The starting design was a 125-residue nanobody modelled against a single-stranded DNA-binding protein from Comamonadaceae. It sat across the target's β-strands and adjoining loops, making contact through all three of its complementarity-determining regions (CDRs) and part of its framework.

Target sequence: MIDALISGRIRGAVTVRTSKNGKPFAAWRIATTDKNGDGVLCSCIAFSTTAIDAVQRLSDGDSLAVSGEAAINAWQGNDGLQRQGLDVLAHAVLTAYHLGRKRKGSEPPQDDREGGAT

Starting nanobody: DVQLVESGGGLVQPGGSLRLSCAASGRTFRTILMGWFRQAPGKAREFVVAISRGGVTYDAVSLEGRFTISRDNAKNTVYLQINSLRPEDTAVYYCASISFRRRDGETIEELADYWGQGTLVTVSS

Predicted starting complex, target first:
Amino acid sequence: MIDALISGRIRGAVTVRTSKNGKPFAAWRIATTDKNGDGVLCSCIAFSTTAIDAVQRLSDGDSLAVSGEAAINAWQGNDGLQRQGLDVLAHAVLTAYHLGRKRKGSEPPQDDREGGAT
Amino acid sequence: DVQLVESGGGLVQPGGSLRLSCAASGRTFRTILMGWFRQAPGKAREFVVAISRGGVTYDAVSLEGRFTISRDNAKNTVYLQINSLRPEDTAVYYCASISFRRRDGETIEELADYWGQGTLVTVSS
Repeated sequence: MIDALISGRIRGAVTVRTSKNGKPFAAWRIATTDKNGDGVLCSCIAFSTTAIDAVQRLSDGDSLAVSGEAAINAWQGNDGLQRQGLDVLAHAVLTAYHLGRKRKGSEPPQDDREGGAT
Repeated sequence: DVQLVESGGGLVQPGGSLRLSCAASGRTFRTILMGWFRQAPGKAREFVVAISRGGVTYDAVSLEGRFTISRDNAKNTVYLQINSLRPEDTAVYYCASISFRRRDGETIEELADYWGQGTLVTVSS
């Protein structure tokens, strides 16, 4: 069993879906690199509410880290090409929000107050 | 060379118990998530429960914890223990591997890559 901490950037859309009789889940991909600089694509899924809430706020290209169970796998892409990467069942998601807080020790004014773009 | 074979279905009385097995071959058992689904007569196939390789389980909300999934990684086998059986549990039960690579499905059922042939569970009144 592989437990992993993986950091990288969202590739493509983050989707949140609901099974008819099951719990909601989120699905997304992470583009990252191994120590040799070779690209690694991670296919991620999450069932925890906290992880879903964190990741569904992200868009293509956003930075994140995930922790979870990983497996090495091969799959056929929508274009028919064979690919190899990681399947990750994410238990926790750490987002750029944790790094993007604007002011240390101050309360962020997030209400609609005109000109609050940052 | 990917196969999932369910067994253990049969006729049981209400309140009884049954244990289903799913033998996986090839790379199917190496997927990170294995699950059980069921299809009652005249209904759509529905999610029952799933288990990760690490043993973390995900149950359907409507099943009230009566269904317990387990896996034996050495035997490439997933089990479903069904307790306190009710007539509404009558269905064909399917084992499936769940792929994270497919993005075109709207439900967990549509993410499943490989399905077994199913095993029938009948709960007589």

Residues are numbered sequentially along each chain, without an antibody numbering scheme, and every substitution was made in the binder. All structures and effects on binding were computed predictions, not measurements.

The first variant changed Gly105 to Asp in CDR3, where the glycine backbone hydrogen-bonded to target Arg17. The substitution lowered predicted affinity, and the complex could not be modelled with confidence. Although aspartate complements arginine in charge, the loop may have needed glycine's small size or conformational freedom.

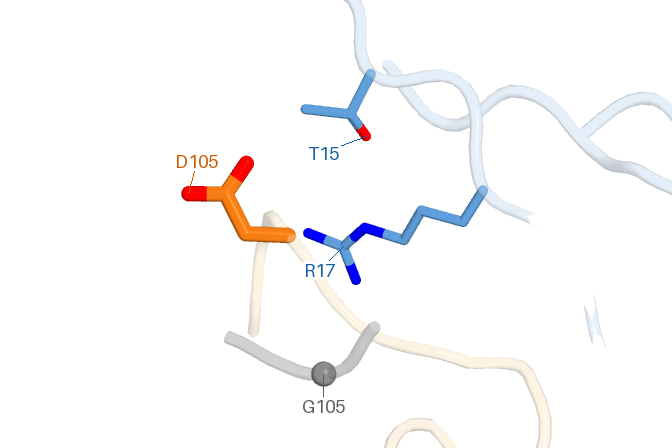
Gly105 to Asp, overlaid on the earlier pose near target Thr15 and Arg17, with the old side chain gray, the new one orange and target residues blue. Throughout, dashed lines are the polar contacts of just the one model drawn; the description keeps to bonds found in a majority of the models.

Ser52 in CDR2, which hydrogen-bonded to target Glu69, was changed to Asn. Under this substitution, predicted binding was far worse, and no reliable pose emerged. Asparagine can also donate a hydrogen bond, but its longer side chain probably did not fit the spacing.

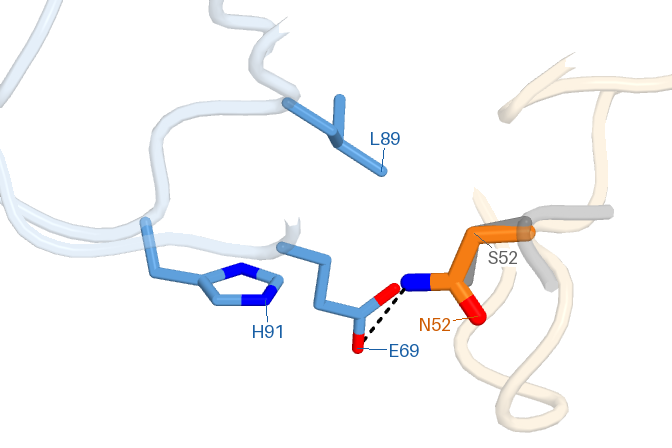
Ser52 to Asn, with target Glu69, Leu89 and His91.

Phe100 to Tyr added a hydroxyl to a CDR3 ring that lay against target Ser43, Ile45, Asp87 and Val88. This variant was a better predicted binder than the starting design and became the running best. The pose shifted, with the ring remaining on Asp87 and Val88. Binder Tyr58 gained a hydrogen bond to target His91, and binder Arg103 moved away from the like-charged target Arg29. The benefit may have come from this resettling of the whole interface.

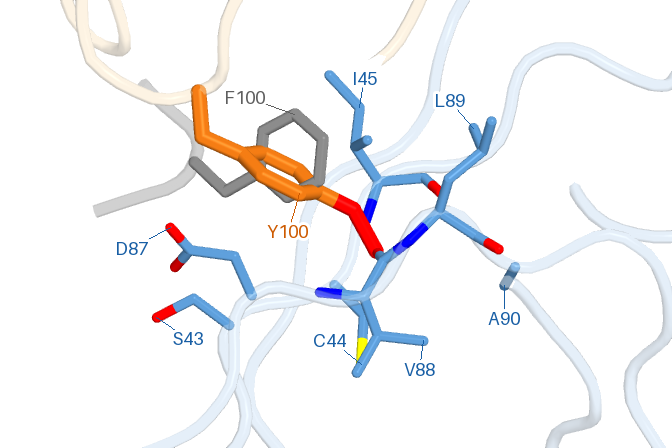
Phe100 to Tyr, with target Ser43, Ile45, Asp87 and Val88.

Arg103 to Phe replaced a CDR3 residue that now had no steady target contact. The change reduced predicted affinity. The ring found target Ala27, Arg29 and Ser43, but binder Tyr58 left target Ser48 and binder Leu111 left target Phe47. The new packing apparently did not repay the disturbance elsewhere.

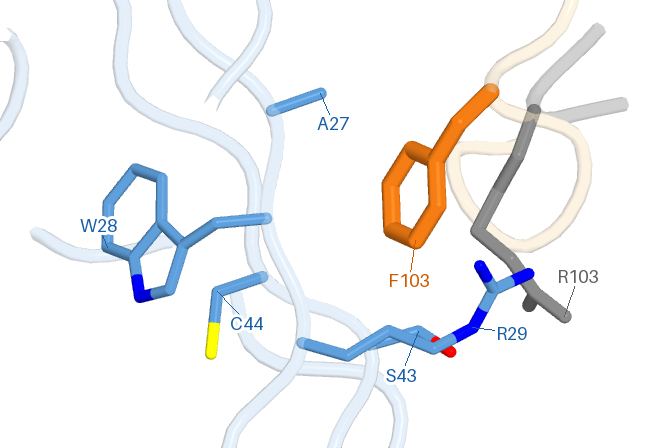
Arg103 to Phe, with target Ala27, Arg29 and Ser43.

Leu33 to Thr, at a CDR1 contact with target Phe47, was combined with Tyr100 to Trp, at the contact with target Asp87 and Val88. Under the pair, modelled binding was much worse, and the binder's placement was uncertain. Either the loss of hydrophobic surface at 33 or the larger ring at 100 could have been responsible.

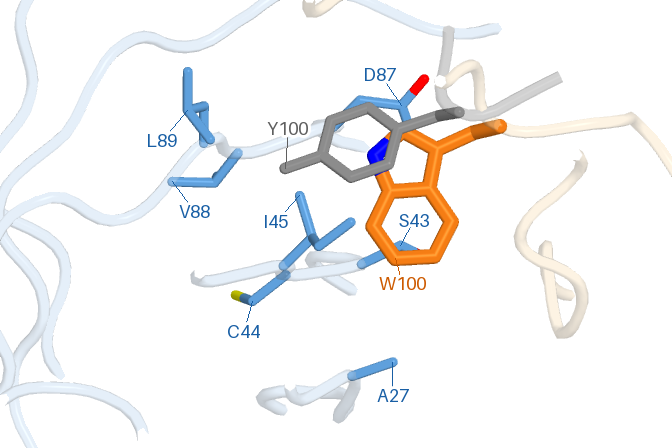
Tyr100 to Trp, with target Ile45, Asp87, Val88 and Leu89.

Tyr100 to Arg put a positive charge where the ring met target Asp87 and Val88. The variant was predicted to be a far worse binder than the running best, and it had no dependable pose. A possible salt bridge to Asp87 seemed a poor exchange for flat aromatic packing.

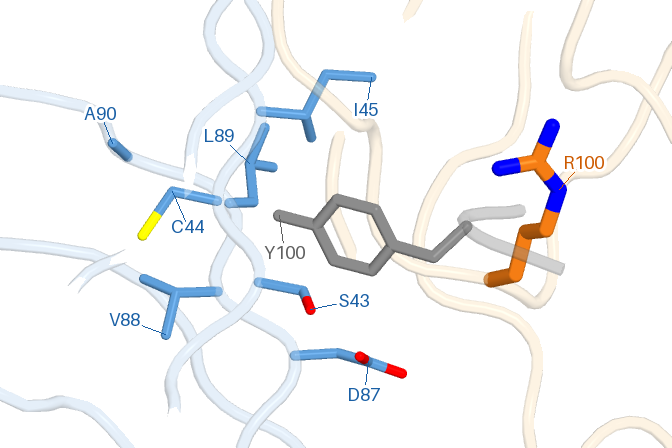
Tyr100 to Arg, overlaid on the earlier pose near target Ile45, Asp87 and Val88.

Thr107 to Ser removed a methyl group from a CDR3 residue resting on target Ser19. This raised predicted affinity, and the variant became the running best. The serine only brushed target Ser19 and Phe25, so no new contact explained the gain. Dropping the β-branch may have eased the loop's fit.

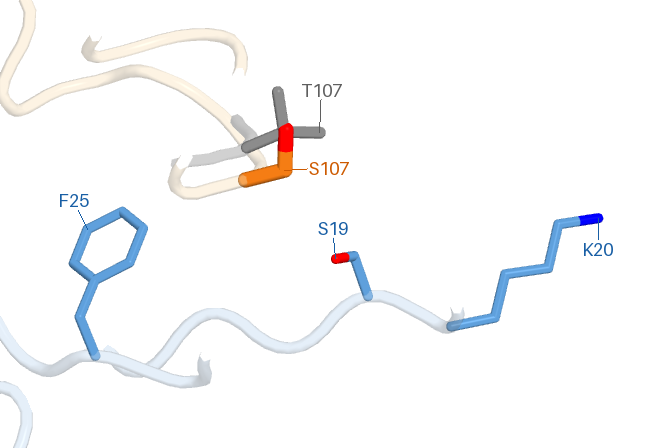
Thr107 to Ser, with target Ser19, Lys20 and Phe25.

Arg103 to Phe was tried in this new background, where the arginine grazed target Phe25, Ala27 and Ser43. Under the substitution, computed binding was far worse, with no trustworthy pose. The rigid, nonpolar ring perhaps suited this partly polar edge less well than a flexible arginine.

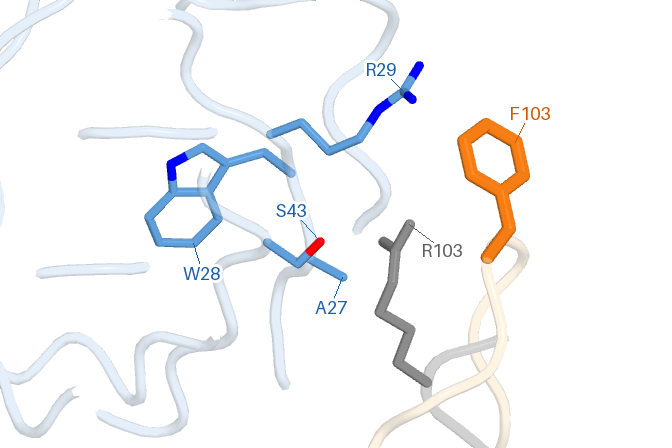
Arg103 to Phe, overlaid on the earlier pose near target Ala27, Trp28, Arg29 and Ser43.

Arg103 to Phe was then paired with Asp104 to Asn, changing both the lightly touching arginine and a neighbor with no steady target contact. The variant was a much poorer predicted binder than the running best. Phe103 lay on target Ala27 and Ile45, Asn104 found no lasting partner, and binder Arg53 lost target Met1. Again, added hydrophobic contact brought no net benefit.

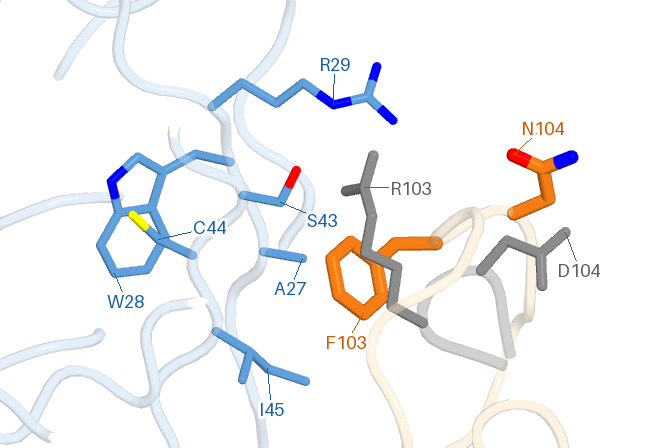
Arg103 to Phe and Asp104 to Asn, with target Ala27, Arg29 and Ile45.

Gly54 to Arg altered a CDR2 residue whose backbone hydrogen-bonded to target Glu69, while Ile108 to Leu reshaped a CDR3 contact with target Gly22, Lys23 and Phe47. Together they sharply lowered predicted affinity and left the pose unresolved. Crowding near Glu69 and a poorer fit at 108 were both plausible, and could not be separated.

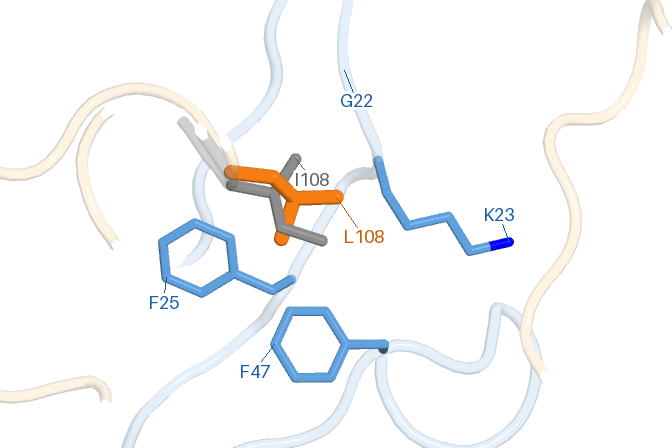
Ile108 to Leu, overlaid on the earlier pose near target Gly22, Lys23, Phe25 and Phe47.

Asp104 to Asn was next made alone, neutralizing a side chain without a steady target partner. Under this change, predicted binding was far worse. The pose shifted, Asn104 just reached target Trp75, and binder Glu106 lost its salt bridge to target Arg17. The aspartate may have helped to hold CDR3 in shape.

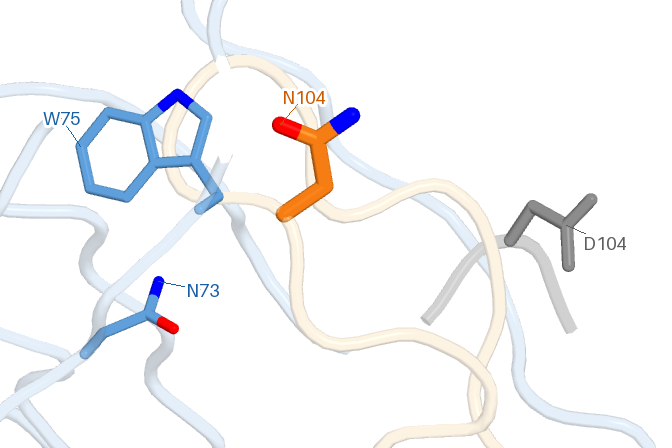
Asp104 to Asn, with target Asn73 and Trp75.

Arg53 to Gly removed a CDR2 side chain that lay against target Met1. The variant was expected to bind far less well than the running best, and could not be placed reliably. Besides losing that packing, the loop may have become too flexible beside its hydrogen bonds to target Glu69.

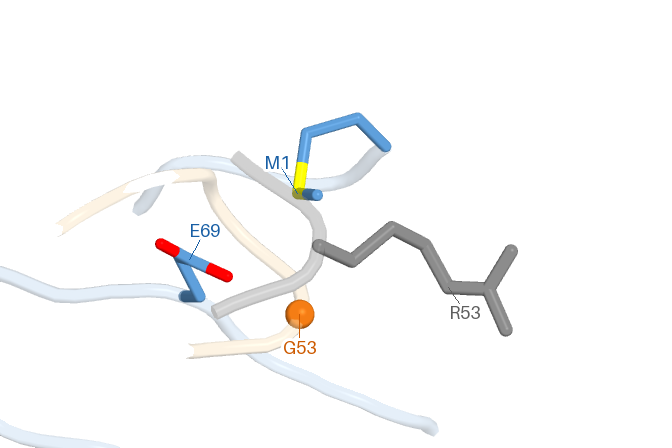
Arg53 to Gly, overlaid on the earlier pose near target Met1 and Glu69.

Leu33 to Ile, at the contact with target Phe47, was combined with Gly105 to Thr, which lay lightly against target Arg17 and Phe25. The pair greatly reduced predicted affinity. Ile33 touched target Phe47 and Leu89, and the Thr105 backbone hydrogen-bonded to Arg17, although binder Arg53 lost target Met1. These contacts hardly explained so large a drop, and either new β-branched residue might have strained its loop.

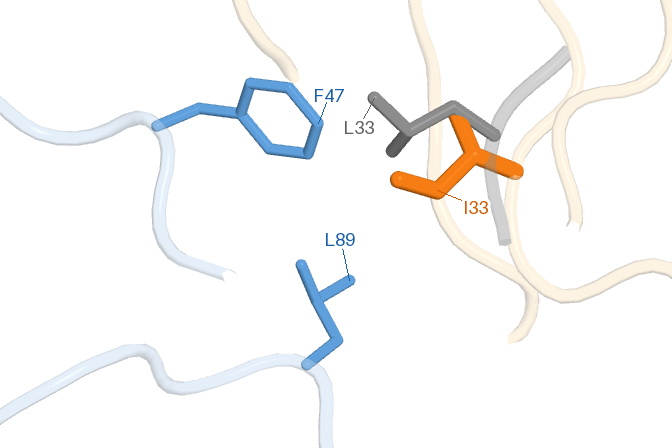
Leu33 to Ile, with target Phe47 and Leu89.

Val56 to Leu lengthened a CDR2 side chain resting on target His91. Under this substitution, modelled binding was far worse. Leucine kept the contact, but binder Tyr58 lost its hydrogen bond to the same histidine, suggesting that the extra bulk disturbed a close fit.

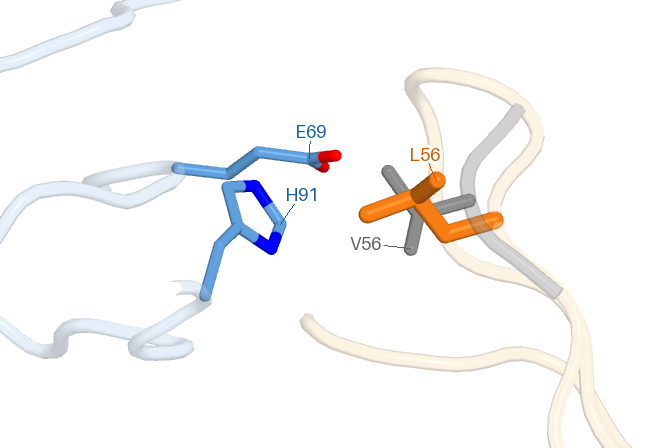
Val56 to Leu, with target Glu69 and His91.

Phe29 to Ser in CDR1 and Ile98 to Leu in CDR3 changed residues that had no steady contact with the target. The variant was a better predicted binder than the running best and replaced it. Neither new residue engaged the target, but binder Arg30 gained contact with target Asn73, while binder Tyr100 and Arg103 hydrogen-bonded to the backbones of target Val88 and Trp28, respectively. The effect was probably indirect, through loop positioning, and could not be assigned to either substitution.

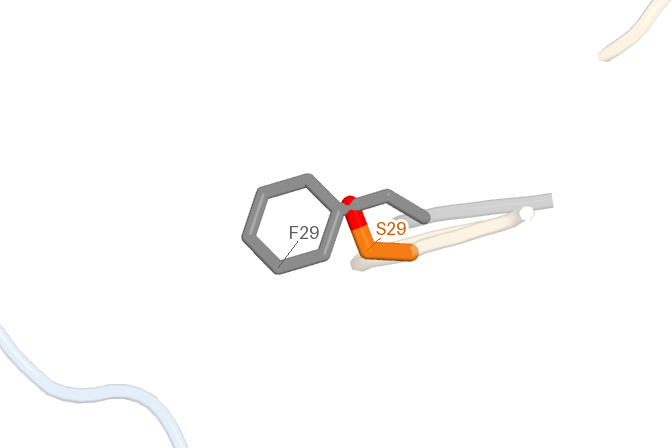
Phe29 to Ser, with no target residue close enough to be drawn.

Tyr58 to Phe removed the hydroxyl from a CDR2 residue that touched target Lys23, Phe47 and Ser48 and hydrogen-bonded to target His91. Predicted affinity stayed about the same, and the running best kept its tyrosine. The ring still lay on Lys23 and Phe47, so packing seemed to matter more than the hydrogen bond. Losing that bond was therefore unlikely to explain the Leu56 result by itself.

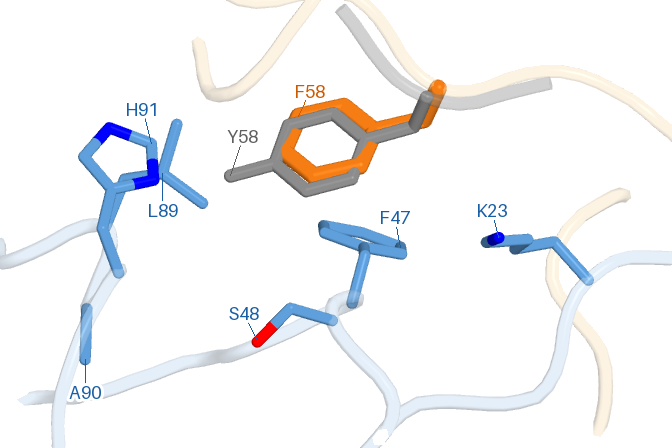
Tyr58 to Phe, with target Lys23, Phe47, Ser48 and His91.

Tyr100 to Phe was combined with Asp104 to Glu. The tyrosine packed against target Ile45, Asp87 and Val88 and hydrogen-bonded to the backbone of target Val88 and Leu89, whereas the aspartate had no steady partner. Under the pair, predicted binding was worse. Phe100 packed broadly but made no hydrogen bonds, the pose shifted, and binder Arg30 lost its salt bridge to Asp87. This agreed with the earlier preference for tyrosine, though Glu104, still without a partner, may have contributed.

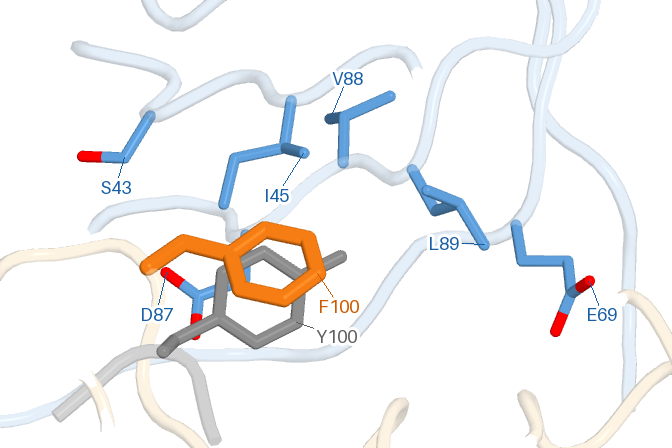
Tyr100 to Phe, with target Ile45, Asp87, Val88 and Leu89.

Arg30 to Ser was paired with Arg103 to Phe. Arg30 hydrogen-bonded to target Asn73 and formed a salt bridge with target Asp87, while Arg103 bonded to the target Trp28 backbone, close to target Arg29. The variant was a far worse predicted binder than the running best. In a shifted pose, Ser30 only skimmed the target and Phe103 lay on target Arg17, Phe25 and Ala27. The lost polar contacts probably outweighed any relief of charge repulsion.

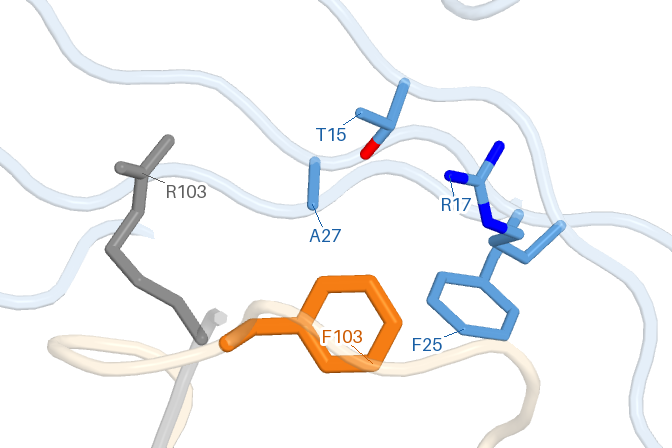
Arg103 to Phe, with target Arg17, Phe25 and Ala27.

The best design overall carried Phe29 to Ser, Ile98 to Leu, Phe100 to Tyr and Thr107 to Ser. Its interface was modelled with confidence, and it was predicted to bind far better than the starting design.

Final nanobody: DVQLVESGGGLVQPGGSLRLSCAASGRTSRTILMGWFRQAPGKAREFVVAISRGGVTYDAVSLEGRFTISRDNAKNTVYLQINSLRPEDTAVYYCASLSYRRRDGESIEELADYWGQGTLVTVSS

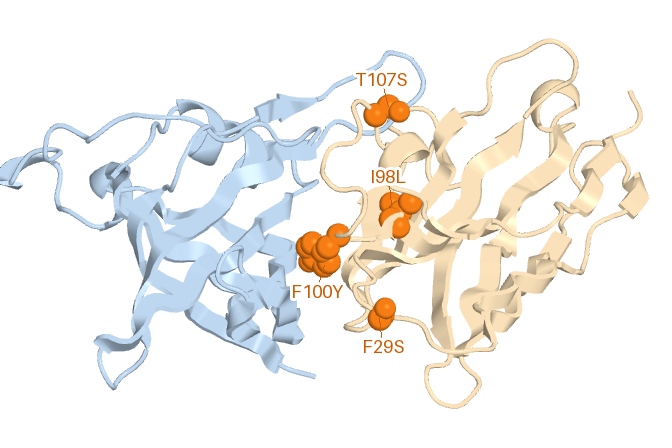
The final complex, with the target pale blue, the binder pale orange and the side chains that differ from the start as orange spheres.

The predictions favored a binder that covered target Phe47 with hydrophobic side chains, supplied here by Ile32, Leu33, Ile108, Leu111 and an aromatic ring at 58, whose hydroxyl was dispensable. At binder position 100 they favored tyrosine, which could both pack on target Ile45, Asp87 and Val88 and bond to the strand's backbone. Around target Glu69 and His91, the preferred design kept compact residues (Ser52, Gly54 and Val56), with Arg53 reaching target Met1. Binder Arg30 and Arg103 supplied polar contacts at the edges, and the framework met the target loop at Asn21.

In CDR3, the predictions favored keeping Asp104 and Gly105 and using the smaller serine at 107. They disfavored longer side chains at 52 and 56, glycine at 53 and phenylalanine at 103, as well as charges placed at 100 or 105 opposite a seemingly complementary target residue. Positions with no direct contact also changed predicted binding, probably by shaping the loops that made the contacts.